# Fitting a helical minibinder to an ArsR family regulator

The site on this target, a DNA-binding ArsR family transcriptional regulator from Actinomycetes, poses a problem of mixed chemistry. Its helices display alanine, leucine and methionine alongside lysine, arginine, aspartate and histidine, so a binder has to negotiate nonpolar surface and polar groups at the same time.

Target sequence: MPVEHLPQPAEPLPADLLQDTAATFGMLAGSVRLQIVWLLAAGERDVGTLAAEVGQSVATVSHHLAKLKLAGLVRARREGKRQVYVAADPHVVDVVRLAVRHQDELRTPSQARATR

Starting minibinder, 69 residues: MSEKELAMKFAWKLEKYVEKNADLFTSEQVLRIWFRAEEFLEEQIKLGNFDPDDIMEEFKEEIEKIVNQ

This is the structural model for those sequences.
């Protein structure tokens, strides 16, 4: 049973599992990398499109894509002379969506973002 | 350790190293470092090296080559 192999909530995580989980969050902790994963969860994009959407240079976005690709969080596919990227890990996408949803829920209508 | 686990561990170690030493690299060098890292990891896997600490230490020599070009 897959659930029976998970640590119980009251017990510390094994060191390997803890380190791997922390590394995943660490790779997502950059605002540019988080935005890239969020956008790729909705559909594939090339570097130029991502750069425009994120508001960063192609060089900067290329840096972050290389990091994400090495970590296995995105994949690249060549179409002619272009590289097209897709999100590679549906579980990580679910984590990003949950985190974004949580932060959105912390906002209130009376806050500056809501009234301004 | 799977290749996916190794890749994540190496990527995170490299991210921390590059961020800690960001003042030593141009943006172009950082891009070259990350592209080289993927090739380097594949080479290490073919050699049977699945120790992410060792891979990171060896990769620092690759980083020095990139910086000195």
């Amino acid at each position: 049973m897959p659930v029976e192999h998970l640590p119980q909530p009251a017990e510390p995580l094994p060191a390997d599992l803890l380190q791997d989980t922390a590394a995943t969050f660490g790779m997502l902790a950059g605002s540019v990398r988080l935005q890239i994963v969020w956008l790729l969860a909705a559909g594939e994009r090339d570097v130029g499109t991502l750069a425009a959407e994120v508001g960063q240079s192609v060089a900067t976005v290329s840096h972050h894509l290389a990091k994400l690709k090495l970590a296995g969080l995105v994949r690249a596919r060549r179409e002619g002379k272009r590289q097209v990227y897709v999100a590679a890990d549906p579980h990580v996408v679910d984590v990003v969506r949950l985190a974004v949803r949580h932060q959105d829920e912390l906002r209130t209508p009376s806050q500056a973002r809501a009234t301004r | 350790m799977s290749e996916k686990e190794l890749a994540m561990k190496f990527a995170w170690k490299l991210e921390k190293y590059v961020e800690k030493n960001a003042d030593l690299f141009t943006s172009e060098q950082v891009l070259r470092i990350w592209f080289r890292a993927e090739e380097f990891l594949e080479e290490q896997i073919k050699l049977g090296n699945f120790d992410p600490d060792d891979i990171m230490e060896e990769f620092k020599e690759e980083i020095e080559k990139i910086v000195n070009q």

In the starting design, the binder's first helix lies against the target's D20 to M27 stretch and also reaches R33, K67 and the area around L70. Its second helix follows the target from S62 to L70. All structures and outcomes here come from computation, and none has been measured in an experiment. Each trial is made on the best design so far and compared with it.

## 1. F10→H

Replacing the binder's F10 with histidine is predicted to be harmful. The phenylalanine rests against target L70, whereas the histidine variant has no reliably modelled binding position. A smaller, more polar ring is probably a poorer partner for leucine, although there are no new contacts to check this against. F10 stays.

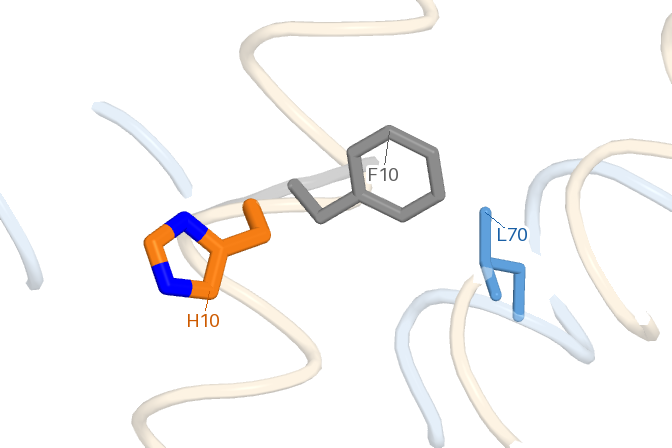
F10→H near target L70, with the variant overlaid on the earlier design's pose, the old side chain in gray, the new one in orange and the target residue in blue. These views use one predicted model apiece and draw its polar contacts as dashes; the description keeps to bonds found in a majority of the models.

## 2. E38→R

With arginine in place of binder E38, the design ranks worse. The glutamate lies against target K69 and forms a salt bridge with it. The variant cannot be placed with confidence, but reversing the charge would plausibly turn that attraction into repulsion. The replacement is dropped.

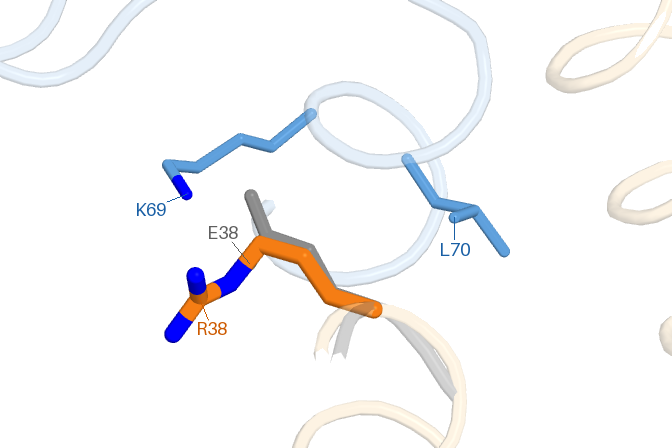
E38→R, superimposed on the earlier design's pose, beside target K69 and L70.

## 3. M8→F

Predicted affinity rises when binder M8 becomes phenylalanine. Methionine touches target A23, T24, M27, A71 and L73. The ring keeps A23, T24 and A71 and adds D20, while giving up M27 and L73 in this model.

A flat, rigid side chain may cover the small alanine and threonine residues more effectively, and it has less flexibility to lose on binding. F8 is carried forward.

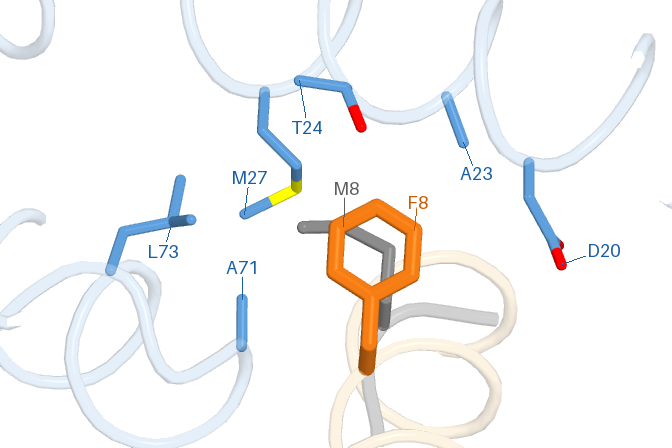
M8→F among target D20, A23, T24, M27, A71 and L73.

## 4. K9→S

Serine at binder position 9 makes computed binding go down. K9 forms a salt bridge with target D20, while serine holds no consistent contact with the target. The likely cost is the loss of both the positive charge and the length needed to deliver it, so K9 is retained.

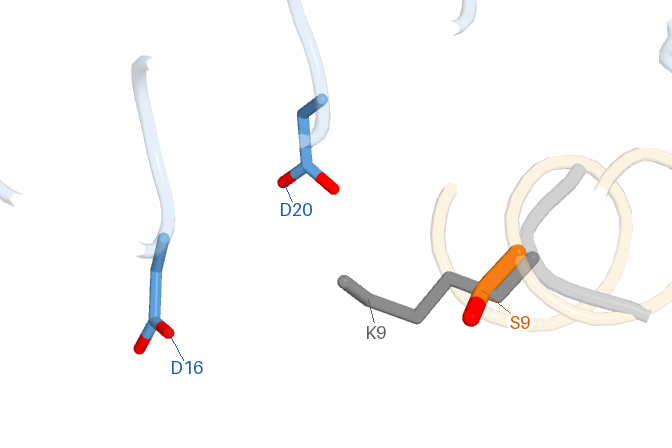
K9→S shown with target D16 and D20.

## 5. F8→Y

Changing binder F8 to tyrosine is predicted to be very damaging. Phenylalanine sits against target D20, A23, T24 and A71, and no trustworthy arrangement of the complex emerges with tyrosine. The only chemical difference is a hydroxyl, which suggests that this spot lacks either the room for it or a suitable hydrogen-bond partner. The design keeps F8.

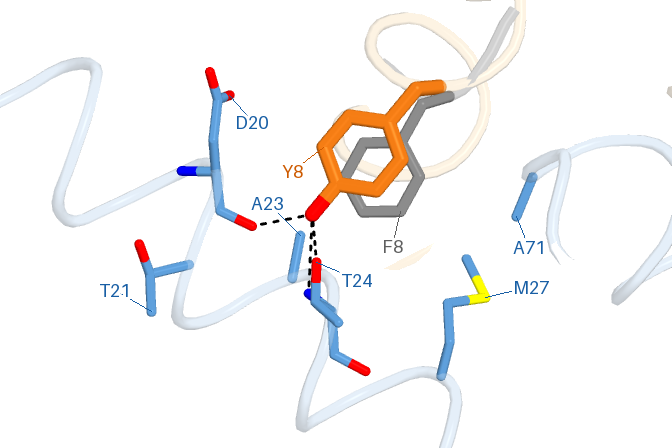
F8→Y with target D20, T21, A23, T24, M27 and A71.

## 6. F10→A and E38→P

This pair of binder replacements ranks far worse than the best design so far. It removes the ring that meets target L70 and the carboxylate that pairs with target K69, and the variant's placement is uncertain. Proline may also distort the second helix, because it cannot donate a backbone hydrogen bond. The loss cannot be divided between the replacements, and neither is kept.

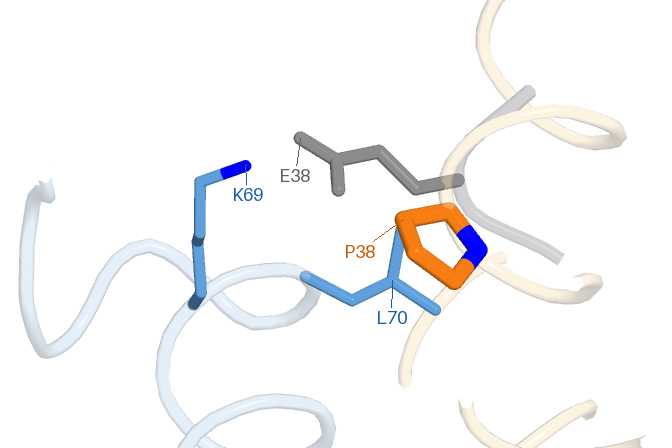
E38→P near target K69 and L70, with the variant laid over the earlier design's pose.

## 7. K9→N

Predicted affinity falls with asparagine in place of binder K9. The salt bridge to target D20 gives way to a glancing contact with the same residue. Asparagine can form hydrogen bonds, but like serine it is neutral and shorter than lysine, so polarity alone seems insufficient here. Lysine remains.

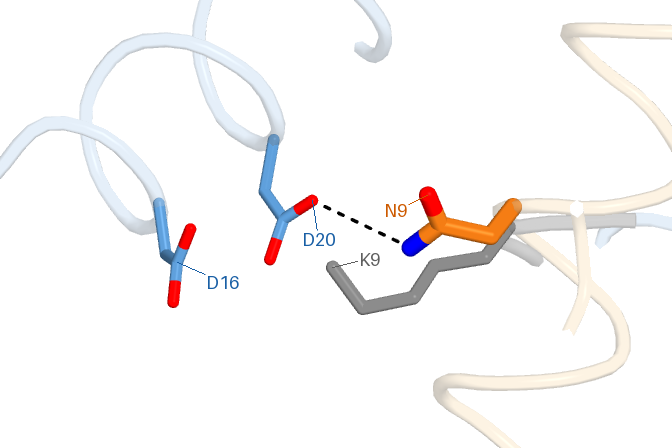
K9→N alongside target D16 and D20.

## 8. V30→L

Computed binding goes up when leucine replaces V30 in the binder's second helix. Both side chains lean on target H63, and elsewhere binder F35 gains contact with target A66. Leucine reaches farther and is generally more comfortable in a helix than the β-branched valine. Either property could improve the fit, though the contacts do not distinguish them. L30 joins F8 in the best design so far.

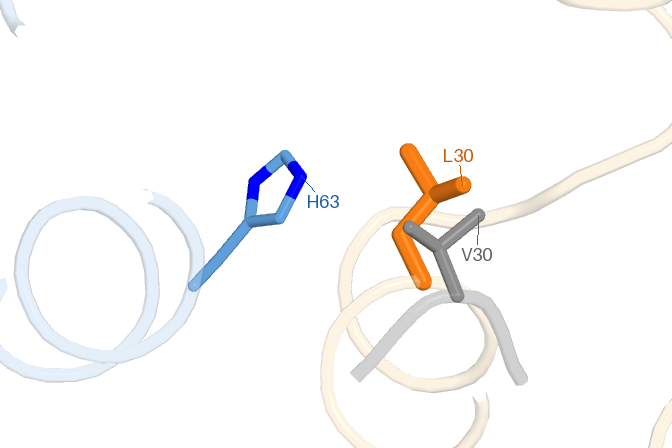
V30→L next to target H63.

## 9. W12→D

Aspartate in place of binder W12 is predicted to be severely harmful. Tryptophan covers target A23, G26 and M27, where the glycine's lack of a side chain leaves space for a broad ring. The aspartate variant yields no dependable model of the complex. It presumably leaves this nonpolar patch uncovered while introducing a charge that is costly to bury. W12 is kept.

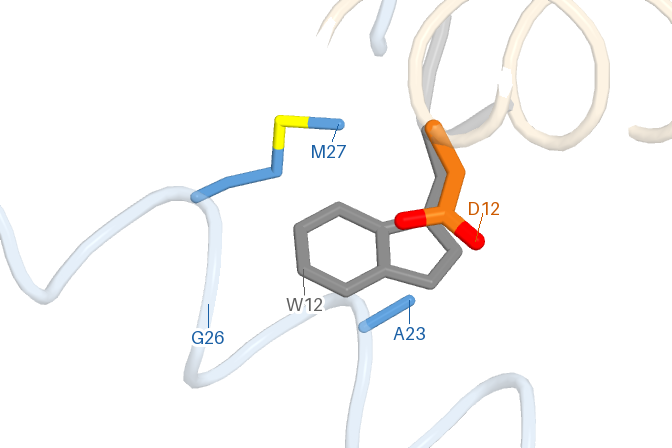
W12→D with target A23, G26 and M27.

## 10. W34→R

When binder W34 becomes arginine, predicted affinity falls sharply. Tryptophan lies across target K67 and L70. Arginine contacts A66 and K67 instead, leaving L70 and bringing its positive charge close to that of K67.

Elsewhere, binder L30 loses target H63 and binder F35 loses target A66, although binder S27 gains a hydrogen bond to H63. Repulsion and lost packing probably outweigh that gain, and the replacement is discarded.

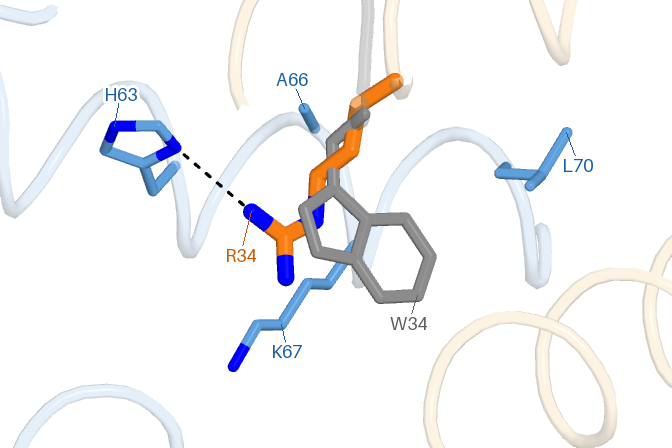
W34→R among target H63, A66, K67 and L70.

## 11. K9→S

Serine at binder position 9, now tried in the design carrying L30, again ranks worse. The salt bridge to target D20 disappears with no lasting contact in its place. Binder F8 also loses touch with D20, and binder E5 no longer sits close to it. Separating those like charges apparently does not make up for the losses, so K9 stays.

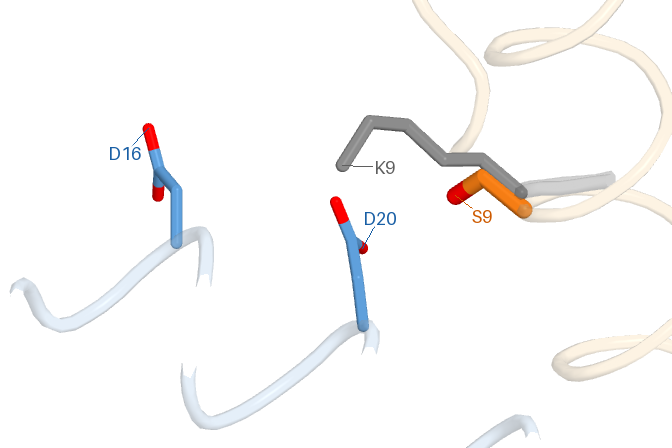
K9→S in a close-up that includes target D16 and D20.

## 12. E38→L

Leucine at binder position 38 sends computed binding steeply down. Glutamate forms a salt bridge with target K69, whereas leucine nestles against K69 and L70. Touching more of the target is no guarantee of a better design: the added nonpolar contact seems a poor substitute for pairing with the lysine's charge. This reading also fits the arginine and proline variants, and E38 is retained.

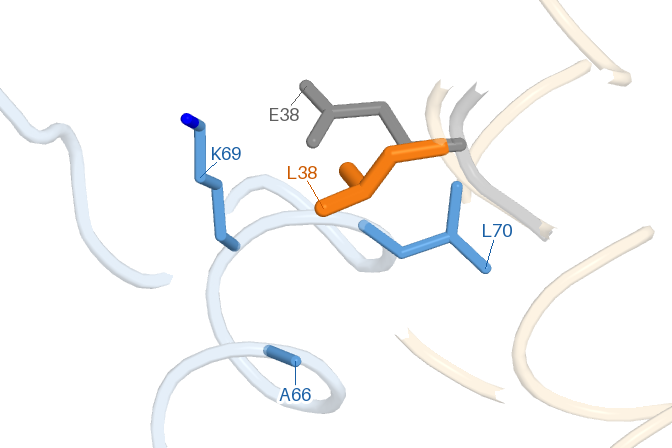
E38→L beside target A66, K69 and L70.

## 13. F8→E and W34→Y

Together, these binder replacements are predicted to be highly damaging. Beforehand, F8 contacts target D20, A23, T24 and A71, and W34 contacts target K67 and L70. Afterwards, the binder's position is too uncertain to assign contacts.

Glutamate would put a negative charge on a largely nonpolar patch beside D20, while tyrosine would offer a smaller ring than tryptophan. This trial alone cannot separate the effects, and the pair is set aside.

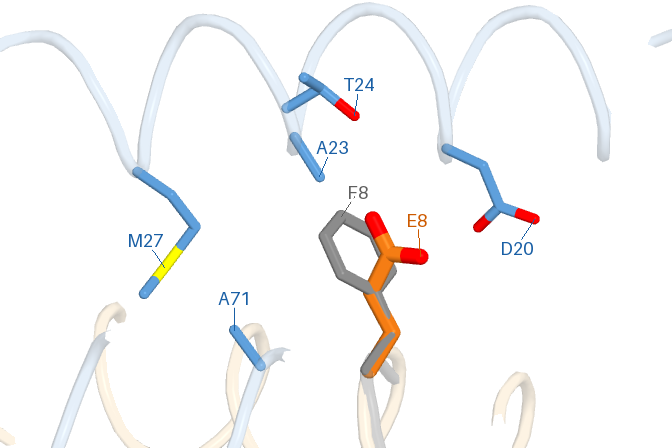
F8→E, overlaid on the earlier design's pose, with target D20, A23, T24, M27 and A71.

## 14. E15→M and L41→F

The design ranks much worse with methionine at binder position 15 and phenylalanine at 41. E15 rests against target M27 and K67 and forms salt bridges with target R33 and K67. Methionine touches M27 and R33 but has no charge to offer. Position 41 only grazes target L70 with either side chain.

Binder E38 gains packing against target K69, but binder F8, L30 and F35 lose their contacts with target D20, H63 and A66, respectively. The missing salt bridges are a plausible cause, although an effect of F41 cannot be excluded. Neither replacement goes forward.

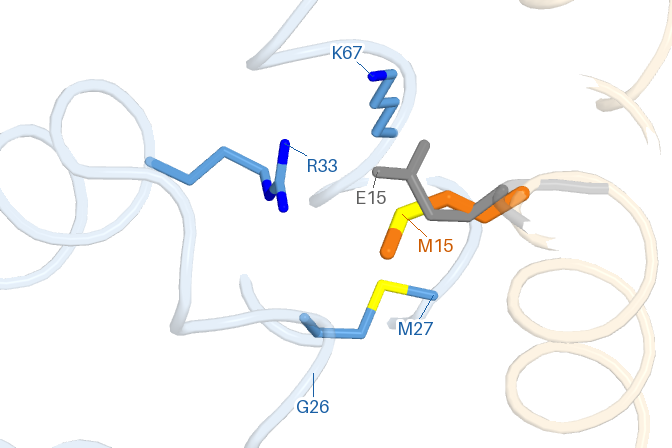
E15→M with target G26, M27, R33 and K67.

## 15. S27→D and W34→Y

Combining these replacements in the binder's second helix is predicted to be advantageous. S27 has no stable contact with the target, whereas D27 sits against target A59 and T60 and hydrogen bonds to T60 and H63. Binder Y34 preserves tryptophan's contacts with target K67 and L70 and adds A66, which binder F35 no longer touches.

The carboxylate may anchor this end of the helix while tyrosine maintains the aromatic cover, but neither is tested alone, so the credit belongs to the pair. Y34's presence here also suggests that E8 is the main liability in trial 13. Both D27 and Y34 are carried forward.

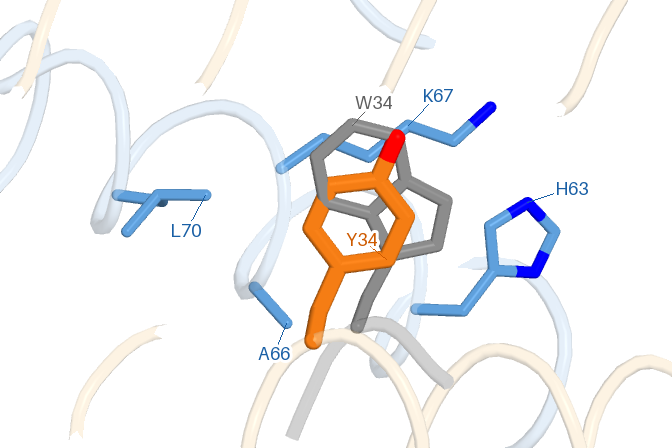
W34→Y among target H63, A66, K67 and L70.

## 16. A11→G

Trimming binder A11 to glycine lowers predicted affinity. The alanine methyl group fits against target L70 and A71, while glycine only brushes L70. Binder E38 picks up packing against target K69, evidently without compensating. Glycine probably leaves a small gap and may also loosen the first helix, so A11 stays.

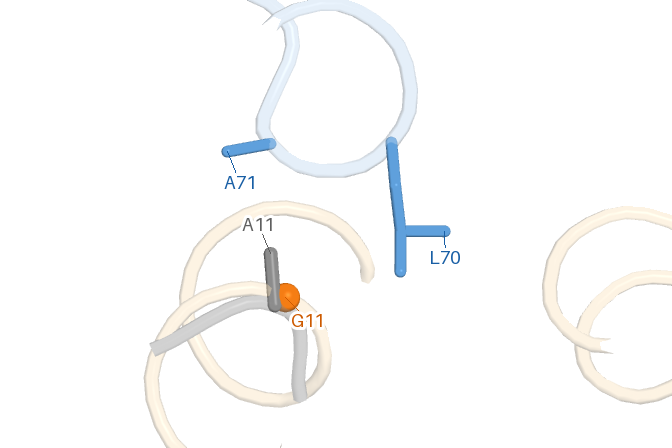
A11→G facing target L70 and A71.

## The resulting design

The best design overall comes from trial 15 and carries M8→F, S27→D, V30→L and W34→Y. It ranks far better than the starting design, and its interface is predicted with confidence.

Final sequence: MSEKELAFKFAWKLEKYVEKNADLFTDEQLLRIYFRAEEFLEEQIKLGNFDPDDIMEEFKEEIEKIVNQ

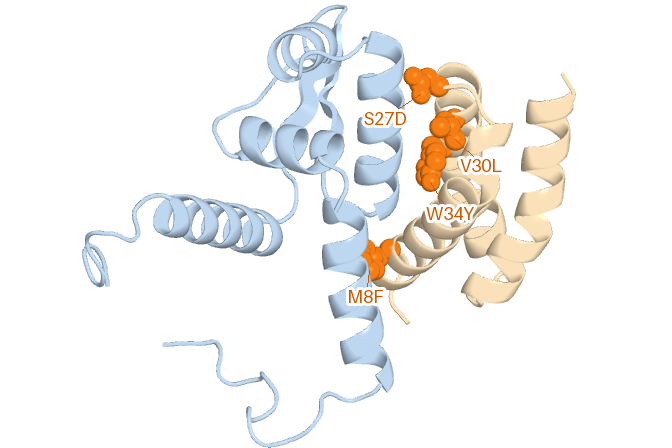
The whole final complex, with the target in pale blue, the binder in pale orange and the side chains that differ from the start as orange spheres.

## What this target wants from a binder

On the binder's first helix, the predictions favor a closely fitted nonpolar face. In the final model, F8 covers the patch around target A23, T24, M27 and A71, and W12 lies over target A23, G26 and M27. Binder F10 and the small A11 both meet target L70.

On the second helix, they favor leucine at 30 against target H63 and an aromatic ring at 34 across target K67 and L70. Aspartate at 27, hydrogen bonded to target T60 and H63, is favored in combination with Y34. Binder L31 also contacts target S62 and H63, but no alternative to it is tested.

Around this packing, the predictions favor complementary charges: binder K9 with target D20, binder E15 with target R33 and K67, and binder E38 with target K69. They argue against neutralizing or reversing these charges, although the evidence for E15 comes only from a paired replacement. They also disfavor a hydroxyl on the ring at 8, histidine at 10, glycine at 11, and charged side chains in place of the aromatic rings at 12, 34 and probably 8.